# Redesigning a nanobody against a flagellar FlbD family protein

The target was a flagellar FlbD family protein from Actinomycetes: MITVTRRNGTAFALNPDLIERVEATPDTVITLVSGTKYVVAETVQQIVDEVCQFRAAVLVATSAPSPEPARRSRLHSVSNPEK

The starting nanobody, numbered sequentially rather than by an antibody scheme: EVQLVESGGGLVQPGGSLRLSCAASGRTSSLTIMAWYRQAPGKGRELVAGILSSGDTFYADSVKGRFTISRDNAKNTLYLQMNSLRPEDTAVYYCVALALEWRGDTVVFGGSRYYWGQGTLVTVSS

This is the structural model for those sequences.
């Protein structure tokens, strides 16, 4: 989880694996893969740094298993039965 | 695109030292995490050490205190200083980099790419 701050000053935890993109216009907007958007007080670079710190911590915590490169689930996501 | 080329591997006795290098070329300004992974024969790849664009470093427990990761931004080169080498450090060592996709002021996490080098063999044997 990473901590982000709404414009009203309220902080909340966000799973960075849900983030699709982060943009500044001029406010920083986090868009989730679901389409949900948050306007946050952090800069784009601050969000990137938090995500990278989170990913590094996960890699250290799971060093016994094989690492997961960011290449899974990029093919035909709904073509396989998931039931 | 980013290309990574490792060098510096070889045969070394237990207790010895090696320094690995990884030369990065291409769109290196998009790199955020650079790391070393290794793969011993018959085993999966495992993290060894990493460095963030912020300069923060992280290490696998098995190498802490023995290995040091560093980066020379002017040469776009990642280093791994390996001291007090043990036979269990024998592996192919891979340089890995995470590149984020930037579109102006926007980062697109779905467009991120991991780049892998070809690997360099380190053998620790008496």
């Amino acid at each position: 989880m990473i901590t982000v701050t709404r414009r009203n000053g309220t902080a909340f935890a966000l799973n960075p694996d849900l983030i699709e993109r982060v943009e500044a216009t001029p406010d920083t907007v986090i868009t989730l893969v679901s389409g949900t958007k948050y306007v946050v007080a952090e800069t784009v670079q601050q969000i990137v740094d938090e995500v990278c710190q989170f990913r590094a911590a996960v890699l250290v915590a799971t060093s016994a298993p094989s690492p997961e490169p960011a290449r899974r689930s990029r093919l035909h996501s709904v073509s396989n039965p998931e039931k | 695109e980013v290309q990574l080329v490792e060098s510096g591997g070889g045969l070394v006795q237990p207790g010895g030292s090696l320094r690995l290098s990884c030369a990065a070329s291409g769109r290196t300004s998009s790199l955020t995490i650079m790391a070393w992974y290794r793969q011993a024969p018959g085993k999966g790849r495992e993290l060894v050490a990493g460095i963030l664009s912020s300069g923060d470093t992280f290490y696998a427990d098995s190498v802490k205190g023995r290995f040091t990761i560093s980066r020379d931004n002017a040469k776009n080169t990642l280093y791994l200083q390996m001291n007090s080498l043990r036979p269990e450090d024998t592996a192919v060592y891979y340089c890995v980099a995470l590149a984020l996709e930037w579109r102006g002021d926007t980062v697109v996490f779905g467009g991120s790419r991991y780049y892998w080098g070809q690997g360099t063999l380190v053998t620790v044997s008496s």

Every structure and every effect on binding here was predicted by computer, and none was measured.

## Round 1: T106R/G110E

We begin in the binder's CDR3, where Thr106 rested against target Arg21 and Glu23, and Gly110 grazed Glu20. With both positions charged, the design was predicted to bind far worse, and the starting sequence remained our reference, the design to beat. No reliable pose emerged, so repulsion from target Arg21 and Glu20 is only a guess.

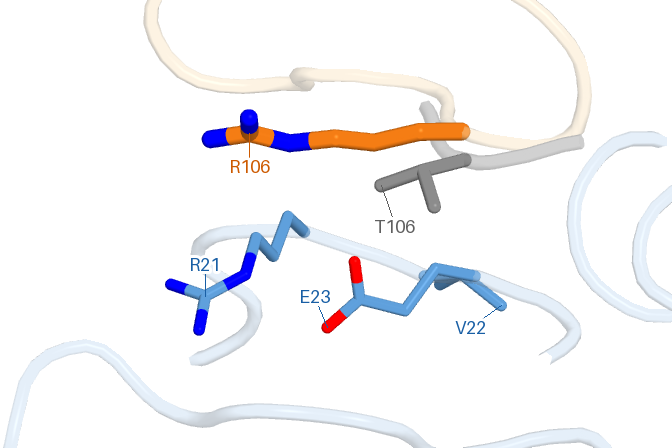
T106R is shown near target Arg21, Val22 and Glu23, with the old side chain gray, the new one orange and target residues blue. The close-ups each come from a single predicted structure, whose polar contacts are dashed; the text goes by what most predictions agree on, which may be fewer bonds.

## Round 2: D105G/G110L

Binder Asp105 only skimmed target Val22, Glu23, Ala24 and Val44, as Gly110 did Glu20. The variant came out about level in the prediction and was not kept. Leu110 now leaned on target Glu20, their backbones hydrogen-bonded, and binder Thr106 gained a hydrogen bond to Glu23. Notice that these added contacts brought no net benefit.

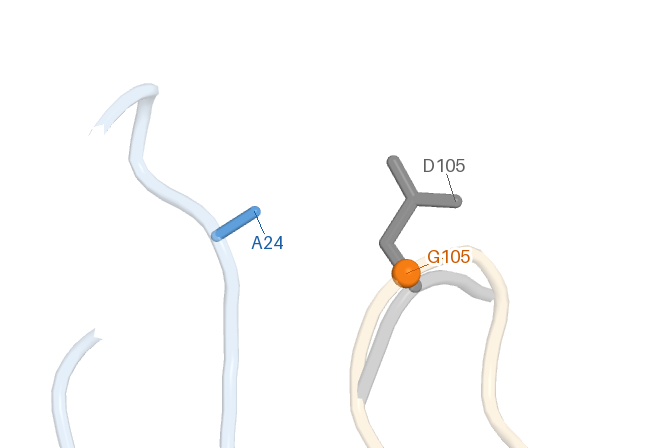
D105G is shown beside target Ala24.

## Round 3: F109V/Y114N

Further along CDR3, Phe109 lay against target Ile19 and Val51 and paired its backbone with Glu20, while Tyr114 had no lasting contact. This pair of substitutions gave a poorer predicted binder, which was dropped. The pose was too uncertain to read, though valine may have been too small for that hydrophobic patch.

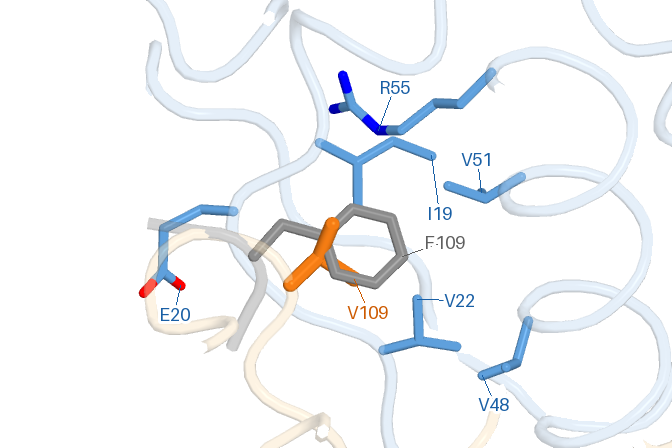
F109V is shown among target Ile19, Glu20, Val22, Val48, Val51 and Arg55.

## Round 4: V108Y/Y114E

Binder Val108, which brushed target Glu20 and Arg21, became tyrosine, and the unengaged Tyr114 became glutamate. The design came out ahead in the prediction and became the reference. In a shifted pose, Tyr108 settled against target Arg21, while Glu114 found no steady partner. An aromatic ring offers arginine a broad surface to lie on, a plausible source of the gain, but neither substitution was tested alone.

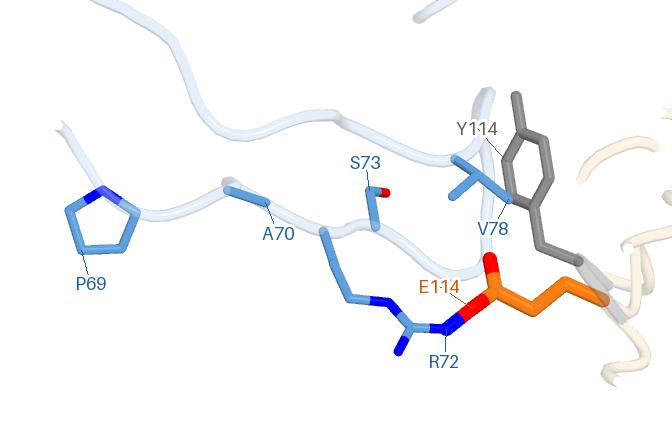
Y114E is shown with target Pro69, Ala70, Arg72, Ser73 and Val78.

## Round 5: D105G/F109I

Binder Asp105 still made only glancing contacts, whereas Phe109 now touched target Ile19, Val22, Val48 and Val51. Replacing them was predicted to stabilize the complex, and both substitutions were carried forward.

Ile109 held target Ile19, Val22 and Val51, kept the Glu20 backbone pairing, and added a hydrogen bond from its backbone to Arg55. Binder Thr106 bonded to target Glu23, while binder Ile33 left target Cys52. Since D105G had also appeared in a neutral round, isoleucine's fit seems the likelier cause, though it was not isolated.

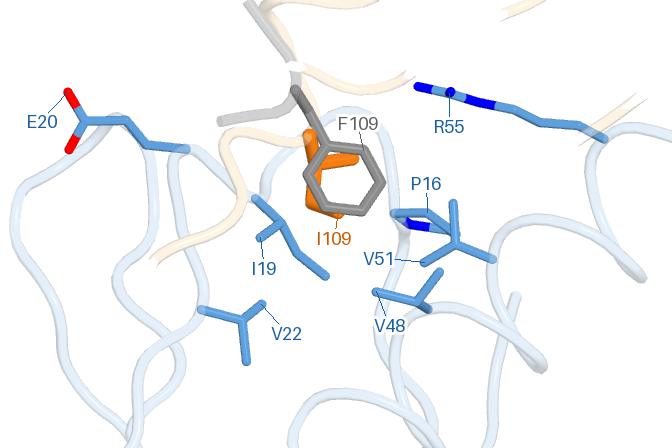
F109I is shown among target Pro16, Ile19, Glu20, Val22, Val48, Val51 and Arg55.

## Round 6: S54Y/F58W

Let us turn to CDR2, where Ser54 lightly touched target Gln53 and Phe58 covered Ala56, Leu59 and Val60 on the target helix. Enlarging both gave a much poorer predicted binder, so the reference stood.

The pose moved, leaving Trp58 with only target Ala56 and Tyr54 grazing Gln45. Binder Gly110 gained a backbone bond to target Ile19, but binder Leu52 and Asp56 lost Gln53, and framework Leu47 lost Ser63. The extra bulk probably disturbed CDR2's seat on the helix.

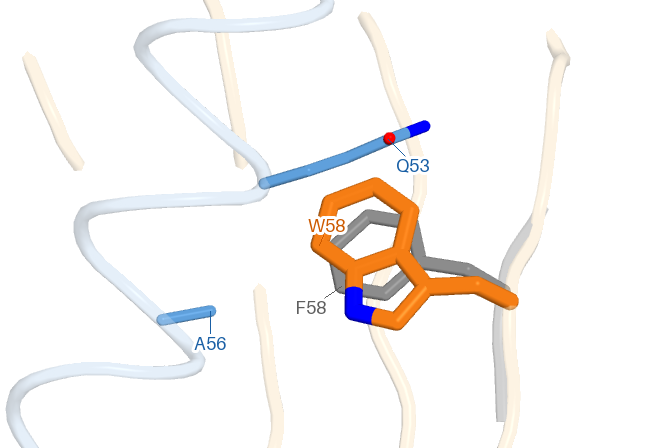
F58W is shown near target Gln53 and Ala56, with the old binder laid onto the new pose.

## Round 7: R103H/Y108F

Back in CDR3, Arg103 had no regular partner, and Tyr108 lay on target Arg21. Predicted binding was essentially unchanged, and the reference stayed. His103 was equally unengaged, and Phe108 kept the arginine contact, suggesting that the ring mattered more than the hydroxyl.

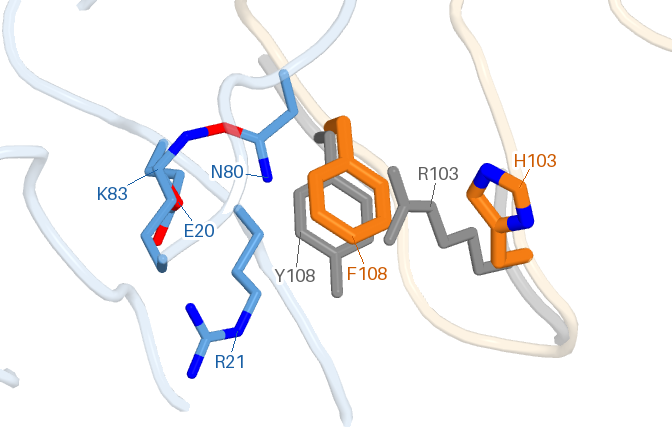
Y108F and R103H are shown with target Glu20, Arg21, Asn80 and Lys83.

## Round 8: S112Y/E114V

Binder Ser112 just reached target Arg55, and Glu114 held nothing steadily. This variant came out behind in the prediction and was set aside. As the pose shifted, Tyr112 lay against target Arg55, Val114 brushed Ala70, and binder Arg45 and Trp116 met target Pro67. Those added contacts do not explain the loss.

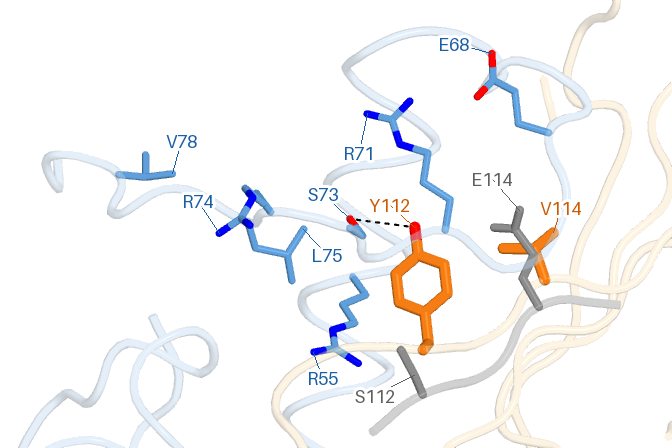
S112Y and E114V are shown with target Arg55, Glu68, Arg71, Ser73, Arg74, Leu75 and Val78.

## Round 9: F58W/E114D

Here binder Phe58, spanning target Ala56, Leu59 and Val60, became tryptophan, while the free Glu114 was shortened. The pair was predicted to destabilize the complex severely and was discarded.

Again the pose moved and Trp58 kept only target Ala56. Binder Leu47 lost target Ser63 and binder Asp56 lost Gln53, although Ile33 regained target Cys52. Asp114 stayed free. Similar damage with different companion substitutions points to tryptophan as a poor fit at 58.

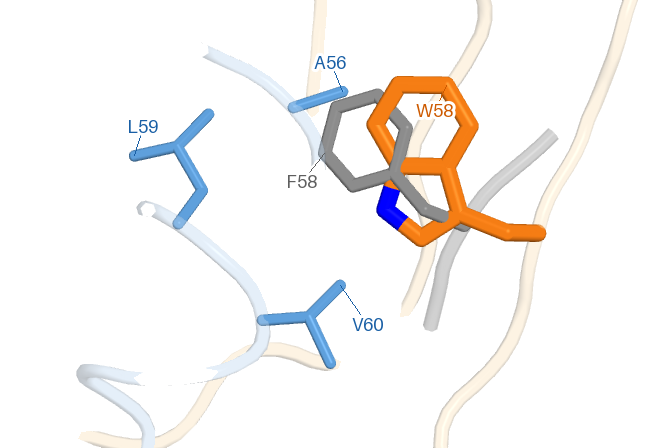
F58W is shown against target Ala56, Leu59 and Val60.

## Round 10: I109L/E114D

What about an isomer? Binder Ile109, seated on target Ile19, Val22 and Val51, became leucine, and the unengaged Glu114 became aspartate. The design was predicted to bind worse and was not adopted. Leu109 kept target Ile19, Val51 and the Glu20 pairing but lost Val22 and the Arg55 bond, while binder Ile33 returned to target Cys52. Side-chain branching probably mattered, though Asp114, still without contacts, cannot be excluded.

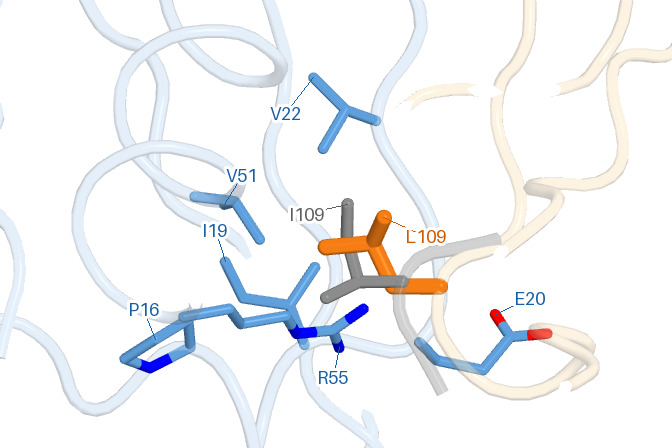
I109L is shown among target Pro16, Ile19, Glu20, Val22, Val51 and Arg55.

## Round 11: L98E/G111E

Neither Leu98 nor Gly111 in CDR3 had a persistent contact with the target. Turning both into glutamate produced a better predicted binder, our new reference. Glu98 formed a salt bridge with target Arg55, while Glu111 remained unpartnered. Pairing that positive charge is the natural explanation, although the substitutions were only tried together.

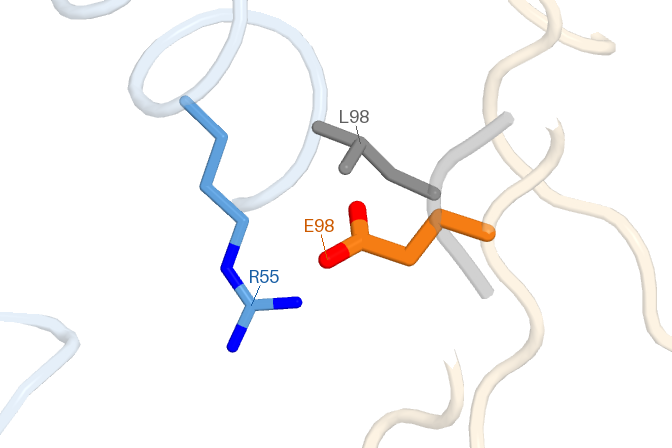
L98E is shown beside target Arg55.

## Round 12: L100F/W102F

Binder Leu100 touched target Val48, and Trp102 lay across Val44 and Val48. With phenylalanine at both positions, the design fell behind in the prediction, and the reference held.

Phe100 reached target Val48, Cys52 and Arg55, but Phe102 had no steady hold, and binder Ile109 lost its Arg55 bond. Binder Ile33, Glu98 and Gly110 all gained contacts. These apparently could not make up for the losses, perhaps chiefly that of the large ring over the target's valines.

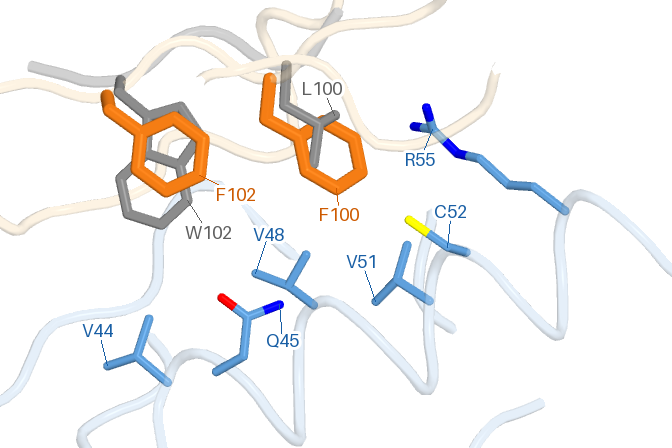
L100F and W102F are shown with target Val44, Gln45, Val48, Val51, Cys52 and Arg55.

## Round 13: L52F/E98W

In CDR2, Leu52 sat on target Cys52 and Gln53, while in CDR3, Glu98 bridged to Arg55. Making both aromatic was predicted to destabilize the complex greatly, so neither was kept.

Phe52 added target Ala56, and Trp98 lay on Arg55 and Leu59, without the salt bridge. In the shifted pose, binder Ile33 and Gly110 gained contacts, but Leu47 and Phe58 lost target Leu59, and Ile109 lost target Val22. Lost charge pairing and crowding may both have contributed.

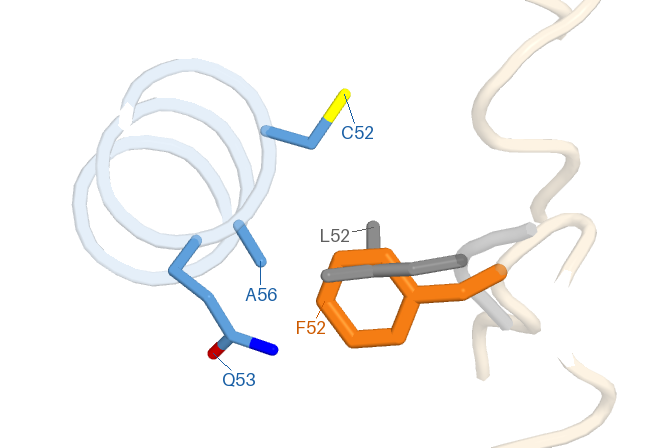
L52F is shown against target Cys52, Gln53 and Ala56.

## Round 14: D56Y/E114L

Binder Asp56 hydrogen-bonded to target Gln53, and Glu114 still lacked a partner. Replacing these acids gave a poorer predicted binder and left the reference in place. Neither Tyr56 nor Leu114 engaged the target steadily. The missing hydrogen bond is the simplest reading, though reduced negative charge could also have mattered.

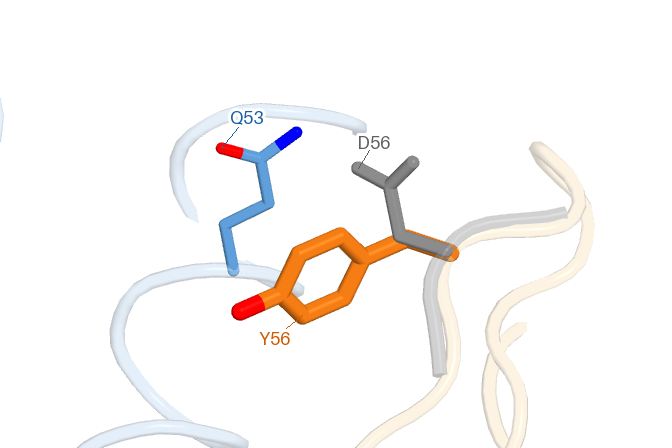
D56Y is shown beside target Gln53.

## Round 15: T32K/V107D

In CDR1, Thr32 touched target Cys52. In CDR3, Val107 paired its backbone with target Val22 and nestled against Val22 and Val48. The charged variant came out far behind in the prediction and was dropped. With no trustworthy pose, we can only suspect that placing aspartate among valines was costly, and Lys32 may have shared the blame.

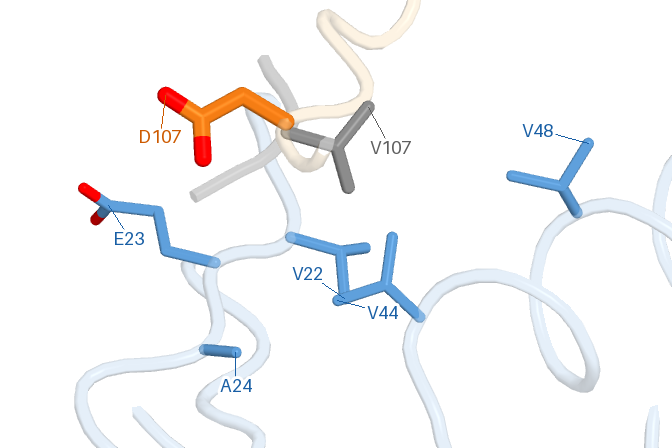
V107D is shown with target Val22, Glu23, Ala24, Val44 and Val48.

## Round 16: V107L/G110H

This time binder Val107, lying on target Val22 and Val48, became leucine, and Gly110, which skimmed Ile19 and Glu20, became histidine. The variant was predicted to bind much worse and did not replace the reference. Leu107 kept its hold on target Val22 but lost Val48, His110 met target Val33, and binder Ile109 slipped off Val22. Position 107 may need valine's shape as well as its hydrophobicity, though histidine could have contributed.

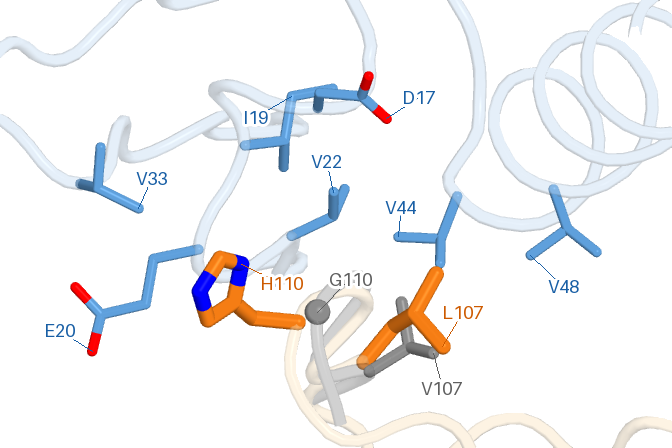
V107L and G110H are shown with target Asp17, Ile19, Glu20, Val22, Val33, Val44 and Val48.

## Round 17: T106W/I109Y

Binder Thr106 rested on target Arg21 and hydrogen-bonded to Glu23, while Ile109 covered target Ile19, Val22 and Val51, its backbone bonded to Glu20 and Arg55. Large aromatics here made a far poorer predicted binder, which was rejected. The complex could not be placed reliably. Phenylalanine had been accommodated at 109, so tyrosine's hydroxyl or the bulk of Trp106 may have been the obstacle.

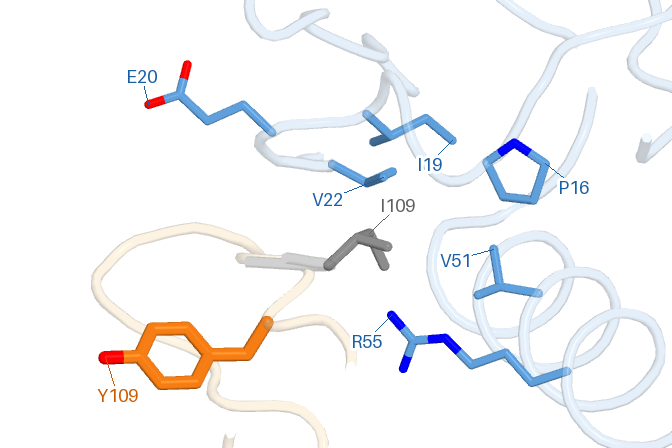
I109Y is shown among target Pro16, Ile19, Glu20, Val22, Val51 and Arg55, with the variant laid onto the earlier design's pose.

## L98E/D105G/V108Y/F109I/G111E/Y114E

The best design was the reference from round 11, which also carried the substitutions of rounds 4 and 5. It was predicted to bind far better than the start, with a confidently modelled interface.

Its sequence was: EVQLVESGGGLVQPGGSLRLSCAASGRTSSLTIMAWYRQAPGKGRELVAGILSSGDTFYADSVKGRFTISRDNAKNTLYLQMNSLRPEDTAVYYCVAEALEWRGGTVYIGESREYWGQGTLVTVSS

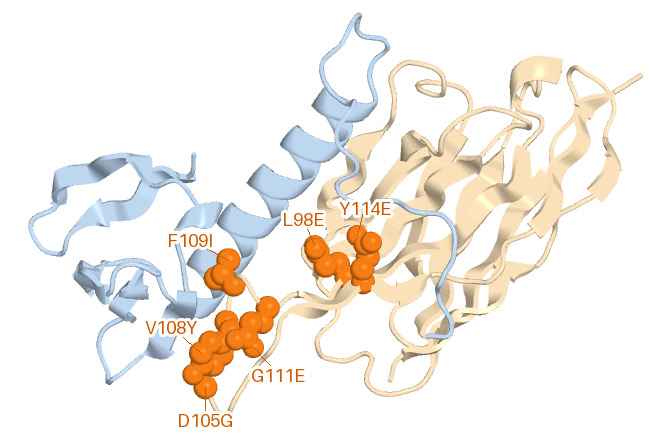
The final complex is shown with the target pale blue, the binder pale orange and the substituted side chains as orange spheres.

So what does this target want? The predictions favored a CDR3 running alongside the target's strand, with the backbones of binder 107 and 109 bonded to Val22 and Glu20. Both positions did best with beta-branched hydrophobic side chains, valine and isoleucine respectively. Around them, the favored binder had Thr106 bonding to target Glu23, an aromatic ring at 108 on Arg21, Leu100 and Trp102 over the Val44 and Val48 patch, and an acid at 98 facing Arg55.

Along the target helix, the predictions favored keeping the binder's original residues: Thr32 and Leu52 on target Cys52, Asp56 bonding to Gln53, and hydrophobic Phe58 and Leu47 over the stretch from target Ala56 to Ser63.

They disfavored variants with bulkier aromatics in CDR2, especially tryptophan at 58, with charge or extra length at 107, or with a smaller ring at 102. Every variant that replaced binder Glu114 also fell behind, though always with another substitution present. Finally, new contacts alone were a poor guide, since several designs gained them while loosening the existing fit and were predicted to bind worse.